The starting design is an 82-residue helical minibinder against UPF0102 protein COA86_12925 from Gammaproteobacteria. All structures and binding effects here come from computation, not measurement, and may be mistaken.

Target (possibly one domain of the protein): MSLLDKRTNKKLVGDNVEDKAVAYLSSIGLKIVAQNYLCKMGEIDIIAREKDTLVFIEVRYRKDDRFGGSAISVNQSKQKRVVKAAAHYLQSHRLTNKIACRFDVMAIEGKIAFEHALASSQLNWIKGAFNASP

Starting design: MDKEFVKEIVRRFQALFEAAEANGGKADREEIERLYDDLVDYAQDNPSEELIPFVYFLRYMSRGAIKEARKVLDYLKERYLN

The binder lays helices 2 and 3, and their connecting loop, against the target helix spanning Asp19 to Ile28 and the loop and strand beyond it. Binder Ala43, Pro47, Leu51, Ile52, Val55 and Tyr56 pack along that helix. Salt bridges join binder Asp37 to target Lys31, and binder Arg59 and Arg63 to target Asp19. Each candidate makes replacements in the incumbent, the best binder so far, and is compared with it.

## Candidate 1: P47E

Binder Pro47, in the connecting loop, rests on target Ile28. With glutamate here, predicted binding is much weaker, and no reliable pose emerges. Proline probably both stiffens the loop and offers isoleucine a nonpolar partner, which a flexible, charged residue cannot do.

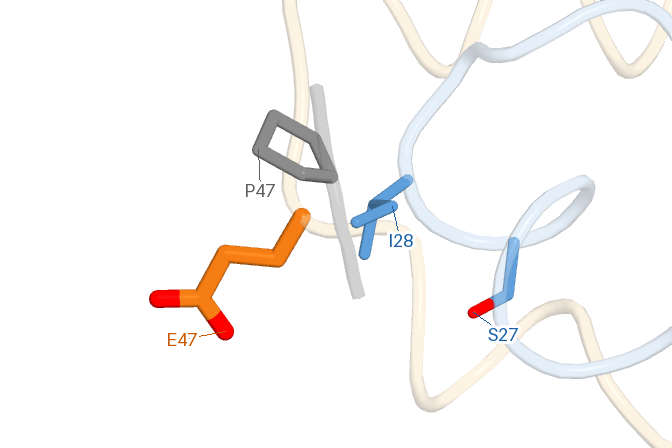
P47E overlaid on the earlier pose near target Ser27 and Ile28, with the old side chain gray, the new one orange and target residues blue. Throughout, dashed lines are the polar contacts of just the one model drawn; the description keeps to bonds found in a majority of the models.

## Candidate 2: A43V

On helix 2, binder Ala43 sits against target Ser27 and Ile28. Valine is expected to reduce affinity sharply. The binder cannot be placed with confidence, perhaps because a branched side chain is too bulky where the helices approach so closely.

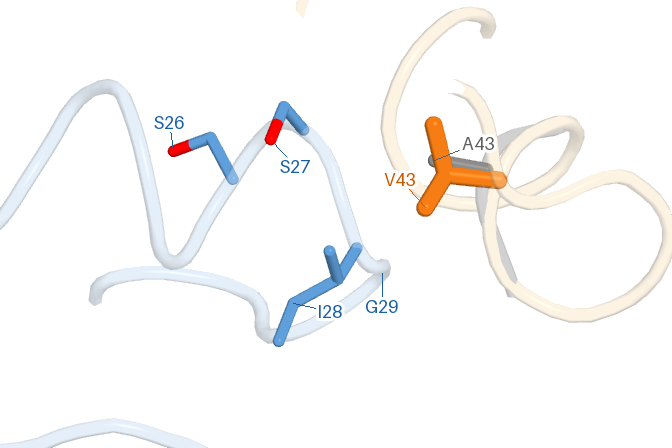
A43V overlaid on the earlier pose, beside target Ser26 through Gly29.

## Candidate 3: Y56R

Binder Tyr56, on helix 3, covers target Ala23. The arginine candidate is expected to be a far weaker binder and has no dependable pose. A flexible cation may cover alanine's methyl group less well than a ring does.

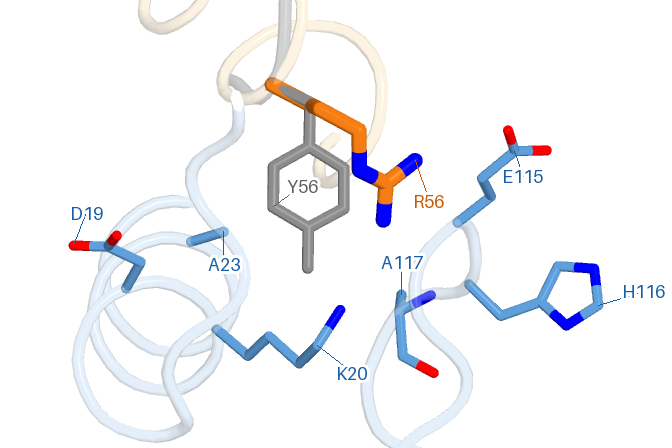
Y56R overlaid on the earlier pose, near target Asp19, Lys20 and Ala23.

## Candidate 4: Q44K

Binder Gln44, on helix 2, lies against target Gly29 and hydrogen-bonds to its backbone. With lysine, predicted binding is stronger, and Q44K enters the incumbent. Lys44 still lies on that glycine but lacks the hydrogen bond. The bond thus seems dispensable, though the contacts do not explain the gain.

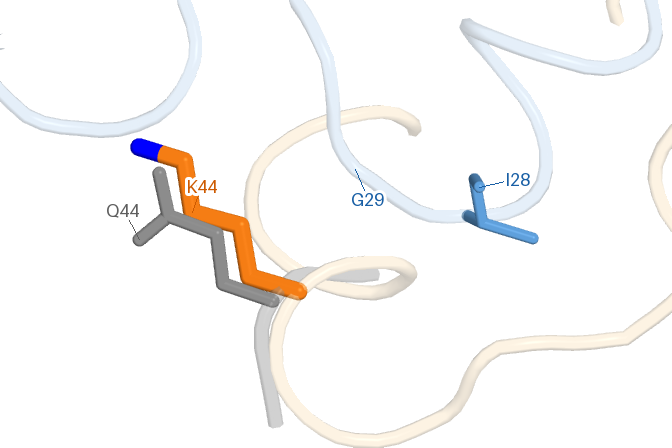
Q44K beside target Ile28 and Gly29.

## Candidate 5: Y56F

This replacement removes the hydroxyl from binder Tyr56, which rests on target Ala23. It is expected to reduce affinity greatly, and the pose becomes uncertain. A ring alone seems insufficient in this setting, although no hydrogen bond from the hydroxyl is evident.

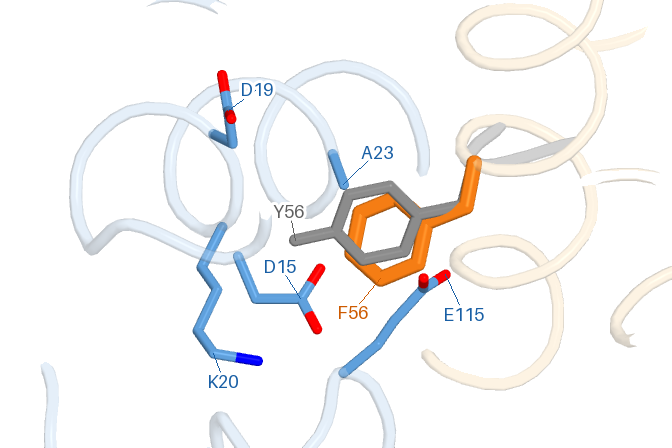
Y56F overlaid on the earlier pose, near target Asp19, Lys20 and Ala23.

## Candidate 6: A43V/E49D

Binder Ala43 meets target Ser27 and Ile28, while binder Glu49, early in helix 3, now only grazes target Tyr24, Ser27 and Ser120. Predicted binding is far weaker for the pair, with no trustworthy pose. A43V did as much alone, so the shorter acid cannot be judged separately.

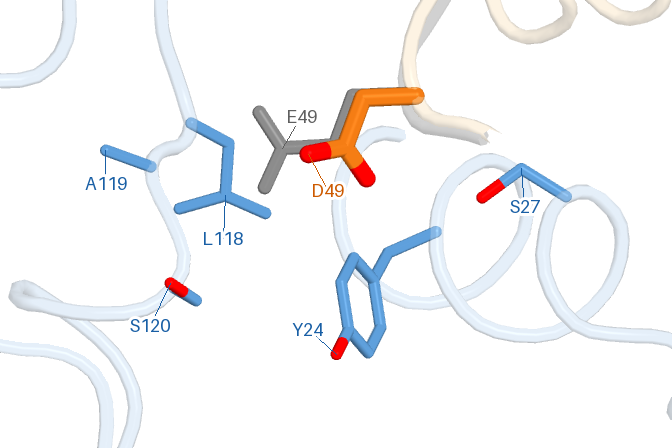
E49D overlaid on the earlier pose, near target Tyr24, Ser27 and Ser120.

## Candidate 7: K71E

Binder Lys71, on helix 4, has no lasting contact with the target. Reversing its charge leaves predicted binding essentially unchanged, and the incumbent stays. Glu71 also finds no steady partner, which probably accounts for the indifference.

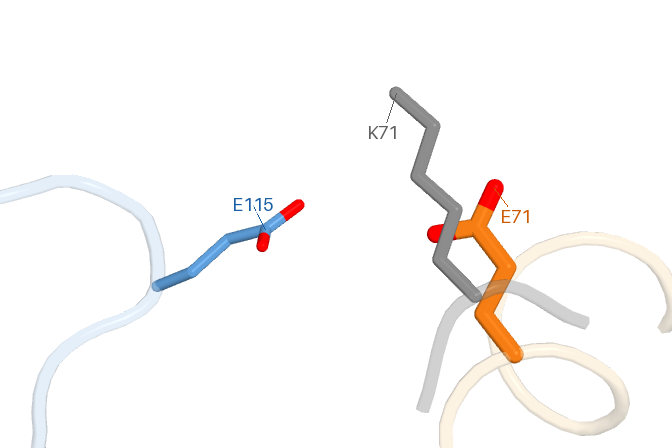
K71E with target Glu115.

## Candidate 8: E49K

Here the charge is reversed at binder Glu49, which brushes target Tyr24, Ser27 and Ser120. The result is expected to be a much weaker binder, lacking a convincing pose. Such light contacts do not explain this, but glutamate may help stabilize the start of helix 3, where negative charge is generally favorable.

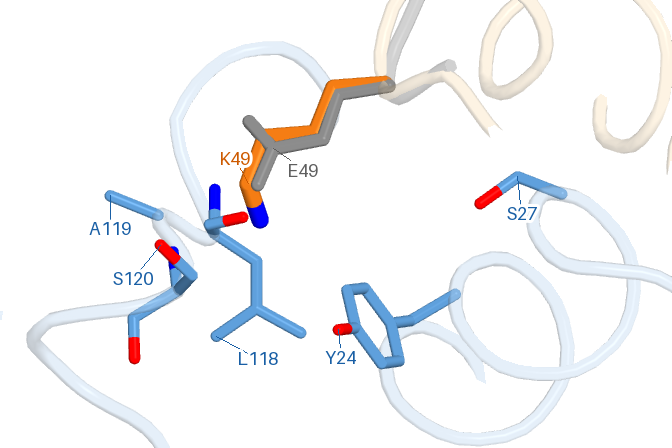
E49K overlaid on the earlier pose, near target Tyr24, Ser27 and Ser120.

## Candidate 9: P53R/V55Y

On helix 3, binder Pro53 touches target His116, and binder Val55 fits against target Ala23 and Ser26. Together the replacements are expected to reduce affinity substantially.

The pose shifts. Arg53 only skims target Glu115, while Tyr55 lies on target Ser26 and Ser27 and hydrogen-bonds to the Ser26 backbone. Binder Tyr56 gains a hydrogen bond to target Lys20, but packing is lost between binder Tyr36 and target Ser26, and between binder Arg59 and target Val22. Added bulk may displace the helix, though neither replacement is tested alone.

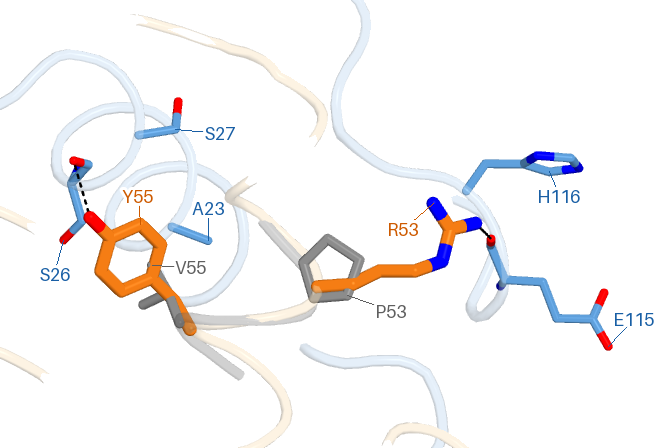
P53R/V55Y with target Ala23, Ser26, Ser27, Glu115 and His116.

## Candidate 10: V72A

Binder Val72, on helix 4, makes no persistent target contact. Alanine is expected to enhance affinity, and V72A joins Q44K in the incumbent. Ala72 also stays clear of the target, but binder Arg59 now reaches target Val13. The benefit is presumably indirect, perhaps through adjusted packing among the binder's helices.

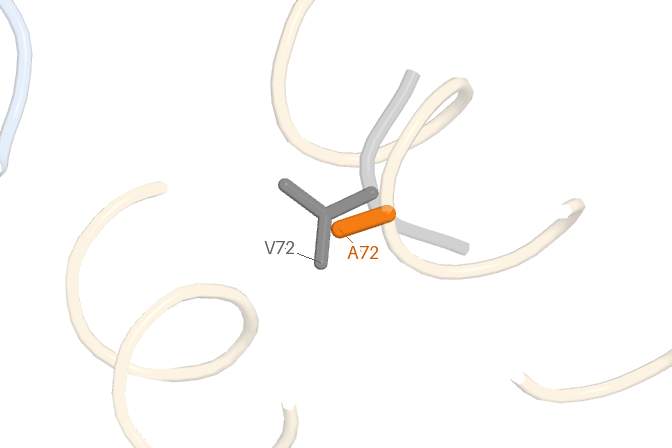
V72A, with no target residue near enough to draw.

## Candidate 11: K71E

This charge reversal returns on the new incumbent, where binder Lys71 still lacks a steady partner. Now predicted binding is weaker. Glu71 grazes target Thr8, and binder Arg59, Tyr60 and Arg63 all lose touch with target Val13. The replacement may disturb contacts that the earlier incumbent did not rely on.

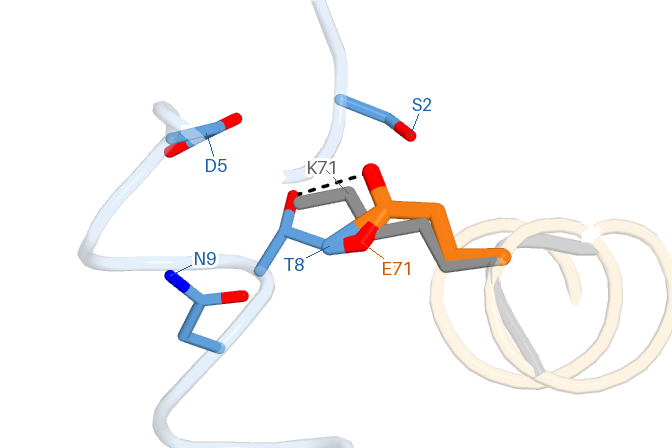
K71E near target Asp5, Thr8 and Asn9, with the old binder overlaid on the new pose.

## Candidate 12: Y56F

Binder Tyr56 now touches target Val13 as well as Ala23. The phenylalanine candidate is again expected to be a much weaker binder. Phe56 lies on target Lys20 and Ala23, and binder Glu49 regains its starting hydrogen bond to target Ser120. However, binder Arg59 leaves target Val13 and binder Glu68 leaves target Leu12, suggesting that tyrosine helps organize this edge of the interface.

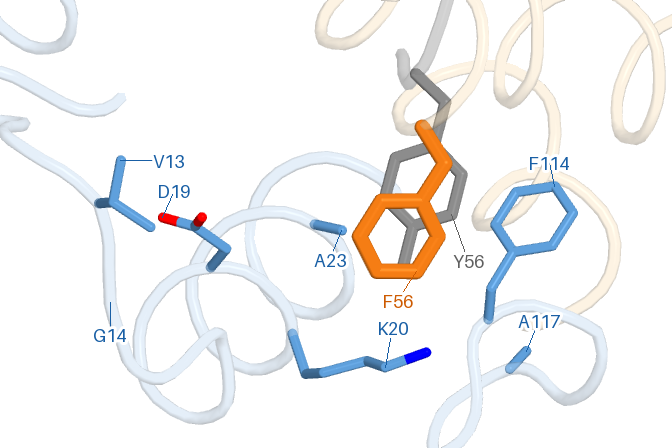
Y56F among target Val13, Asp19, Lys20 and Ala23.

## Candidate 13: S48Q

In the connecting loop, binder Ser48 forms a backbone-to-backbone hydrogen bond with target Ser27. Glutamine is expected to reduce affinity severely, and no credible pose remains. Although the bond uses no side-chain atoms, a larger residue could crowd or reshape the loop that presents it.

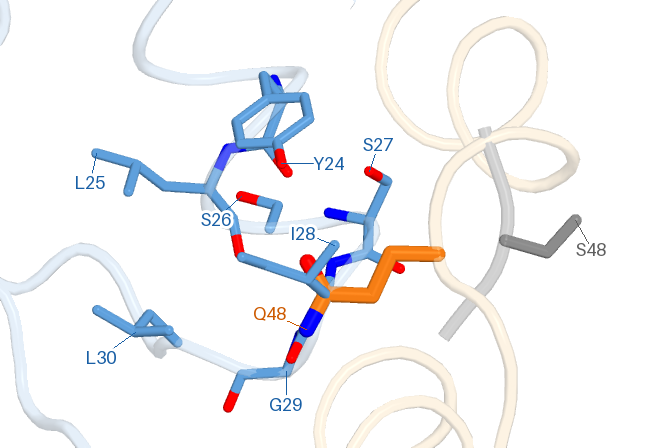
S48Q overlaid on the earlier pose, beside target Tyr24 through Leu30.

## Candidate 14: G64S/K71E

Neither binder Gly64, in the loop after helix 3, nor binder Lys71 holds a steady target contact. With both replaced, predicted binding is weaker.

Ser64 meets target Phe114, Glu71 stays unpartnered, and the pose moves. Binder Tyr56 and Tyr60 engage target Asp19, and binder Arg59 reaches target Ile32. Meanwhile binder Tyr36, Leu51 and Tyr56 lose packing on target Ser26, Ser27 and Val13, respectively. K71E alone is already unfavorable on this incumbent, so G64S need not be the cause.

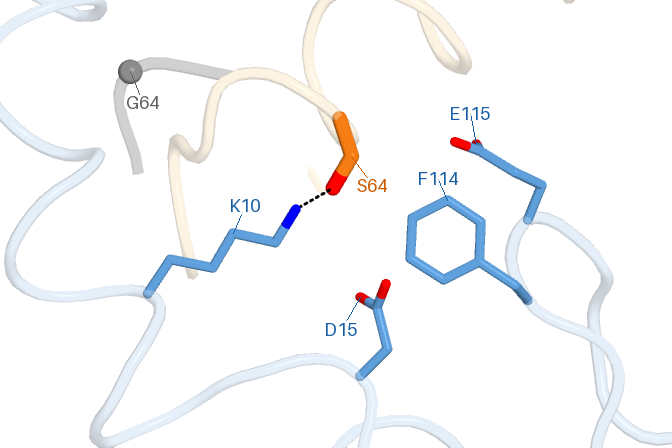
G64S near target Asp15, Phe114 and Glu115, with the old binder overlaid on the new pose.

## Candidate 15: E49H

Binder Glu49 lightly touches target Tyr24, Ser27, Leu118 and Ser120. Histidine makes predicted binding far weaker and leaves the pose unresolved. Like lysine, it removes the negative charge, which may matter more than these glancing contacts.

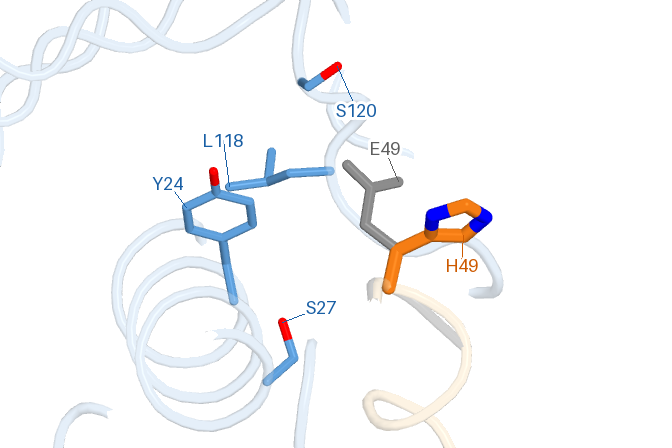
E49H overlaid on the earlier pose, near target Tyr24, Ser27, Leu118 and Ser120.

## Candidate 16: E68W

On helix 4, binder Glu68 rests against target Leu12. Tryptophan is expected to reduce affinity heavily, and no firm placement is found. A nonpolar ring might seem suited to leucine, but this one may be too large for the space.

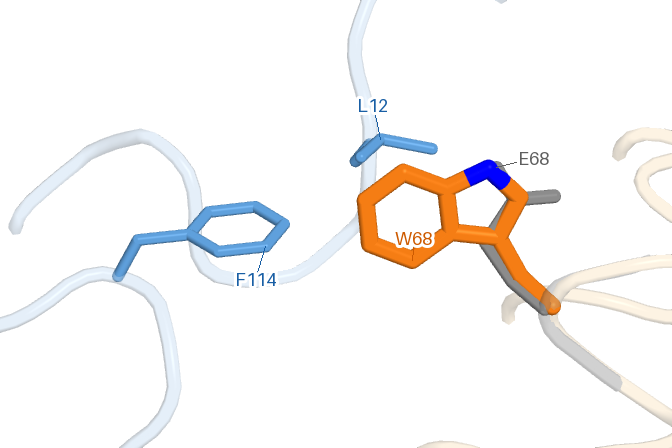
E68W overlaid on the earlier pose, near target Leu12 and Phe114.

## Candidate 17: Y56F/R59L

Binder Tyr56 contacts target Val13 and Ala23. One helical turn away, binder Arg59 packs against target Leu3, Val13 and Val22, forms a salt bridge with Asp19 and hydrogen-bonds to Gln35. The double replacement is expected to be a stronger binder and becomes the incumbent.

Phe56 spreads over target Asp19, Lys20 and Ala23, and Leu59 sits on target Val22. Binder Arg63 keeps its salt bridge to target Asp19 and takes over the bond to Gln35. Binder Tyr36 adds packing on target Ile32, while binder Glu68 leaves target Leu12.

Since Y56F alone is strongly unfavorable on the same incumbent, R59L turns the result around, although it is never tested without Phe56. The two plausibly form a nonpolar patch, leaving the polar work to Arg63.

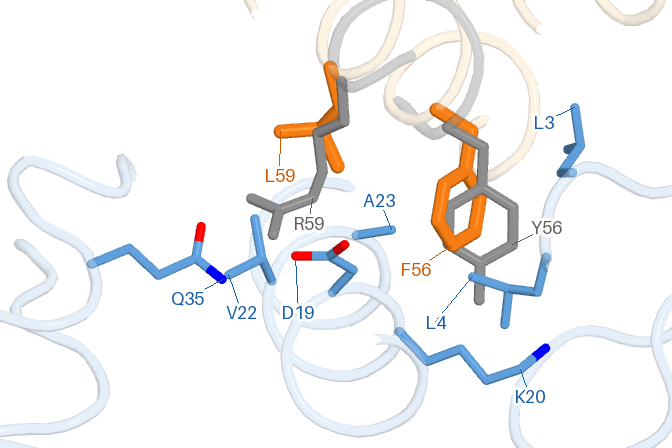
Y56F/R59L with target Asp19, Lys20, Val22, Ala23 and Gln35.

## The resulting design

The best design overall carries Q44K/Y56F/R59L/V72A. Its predicted binding is much stronger than the starting design's, and its interface is modelled with confidence.

Final design: MDKEFVKEIVRRFQALFEAAEANGGKADREEIERLYDDLVDYAKDNPSEELIPFVFFLLYMSRGAIKEARKALDYLKERYLN

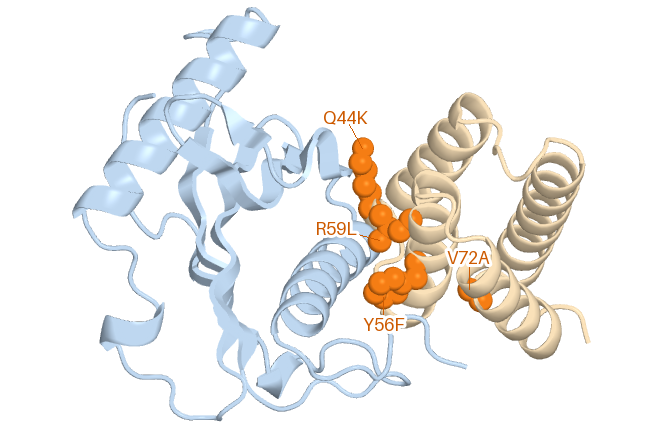
The final complex, with the target pale blue, the binder pale orange and side chains that differ from the start as orange spheres.

## What the target wants

The predictions favor a close, largely nonpolar fit along the target helix. At its far end, target Ser27 and Ile28 suit a small residue at binder position 43, proline at 47 and serine at 48. Binder Leu51, Ile52 and Val55 cover the middle. Over target Val22 and Ala23, the favored pairing is Phe56 with Leu59, whereas tyrosine is preferred at 56 while arginine occupies 59.

Polar anchors flank this patch and persist throughout the accepted designs, though they are never varied: binder Tyr36 with target Ser26 and the Ile32 backbone, binder Asp37 with target Lys31, and binder Arg63 with target Asp19. Lysine at binder position 44 and alanine at 72 are also favored, for less evident reasons.

The predictions argue against extra bulk at binder positions 43, 48 and 68, glutamate at 47, lysine or histidine at 49, arginine at 56, and the P53R/V55Y pair. Glutamate at 71 is neutral at best, and its effect, like that of Phe56, depends on the rest of the binder.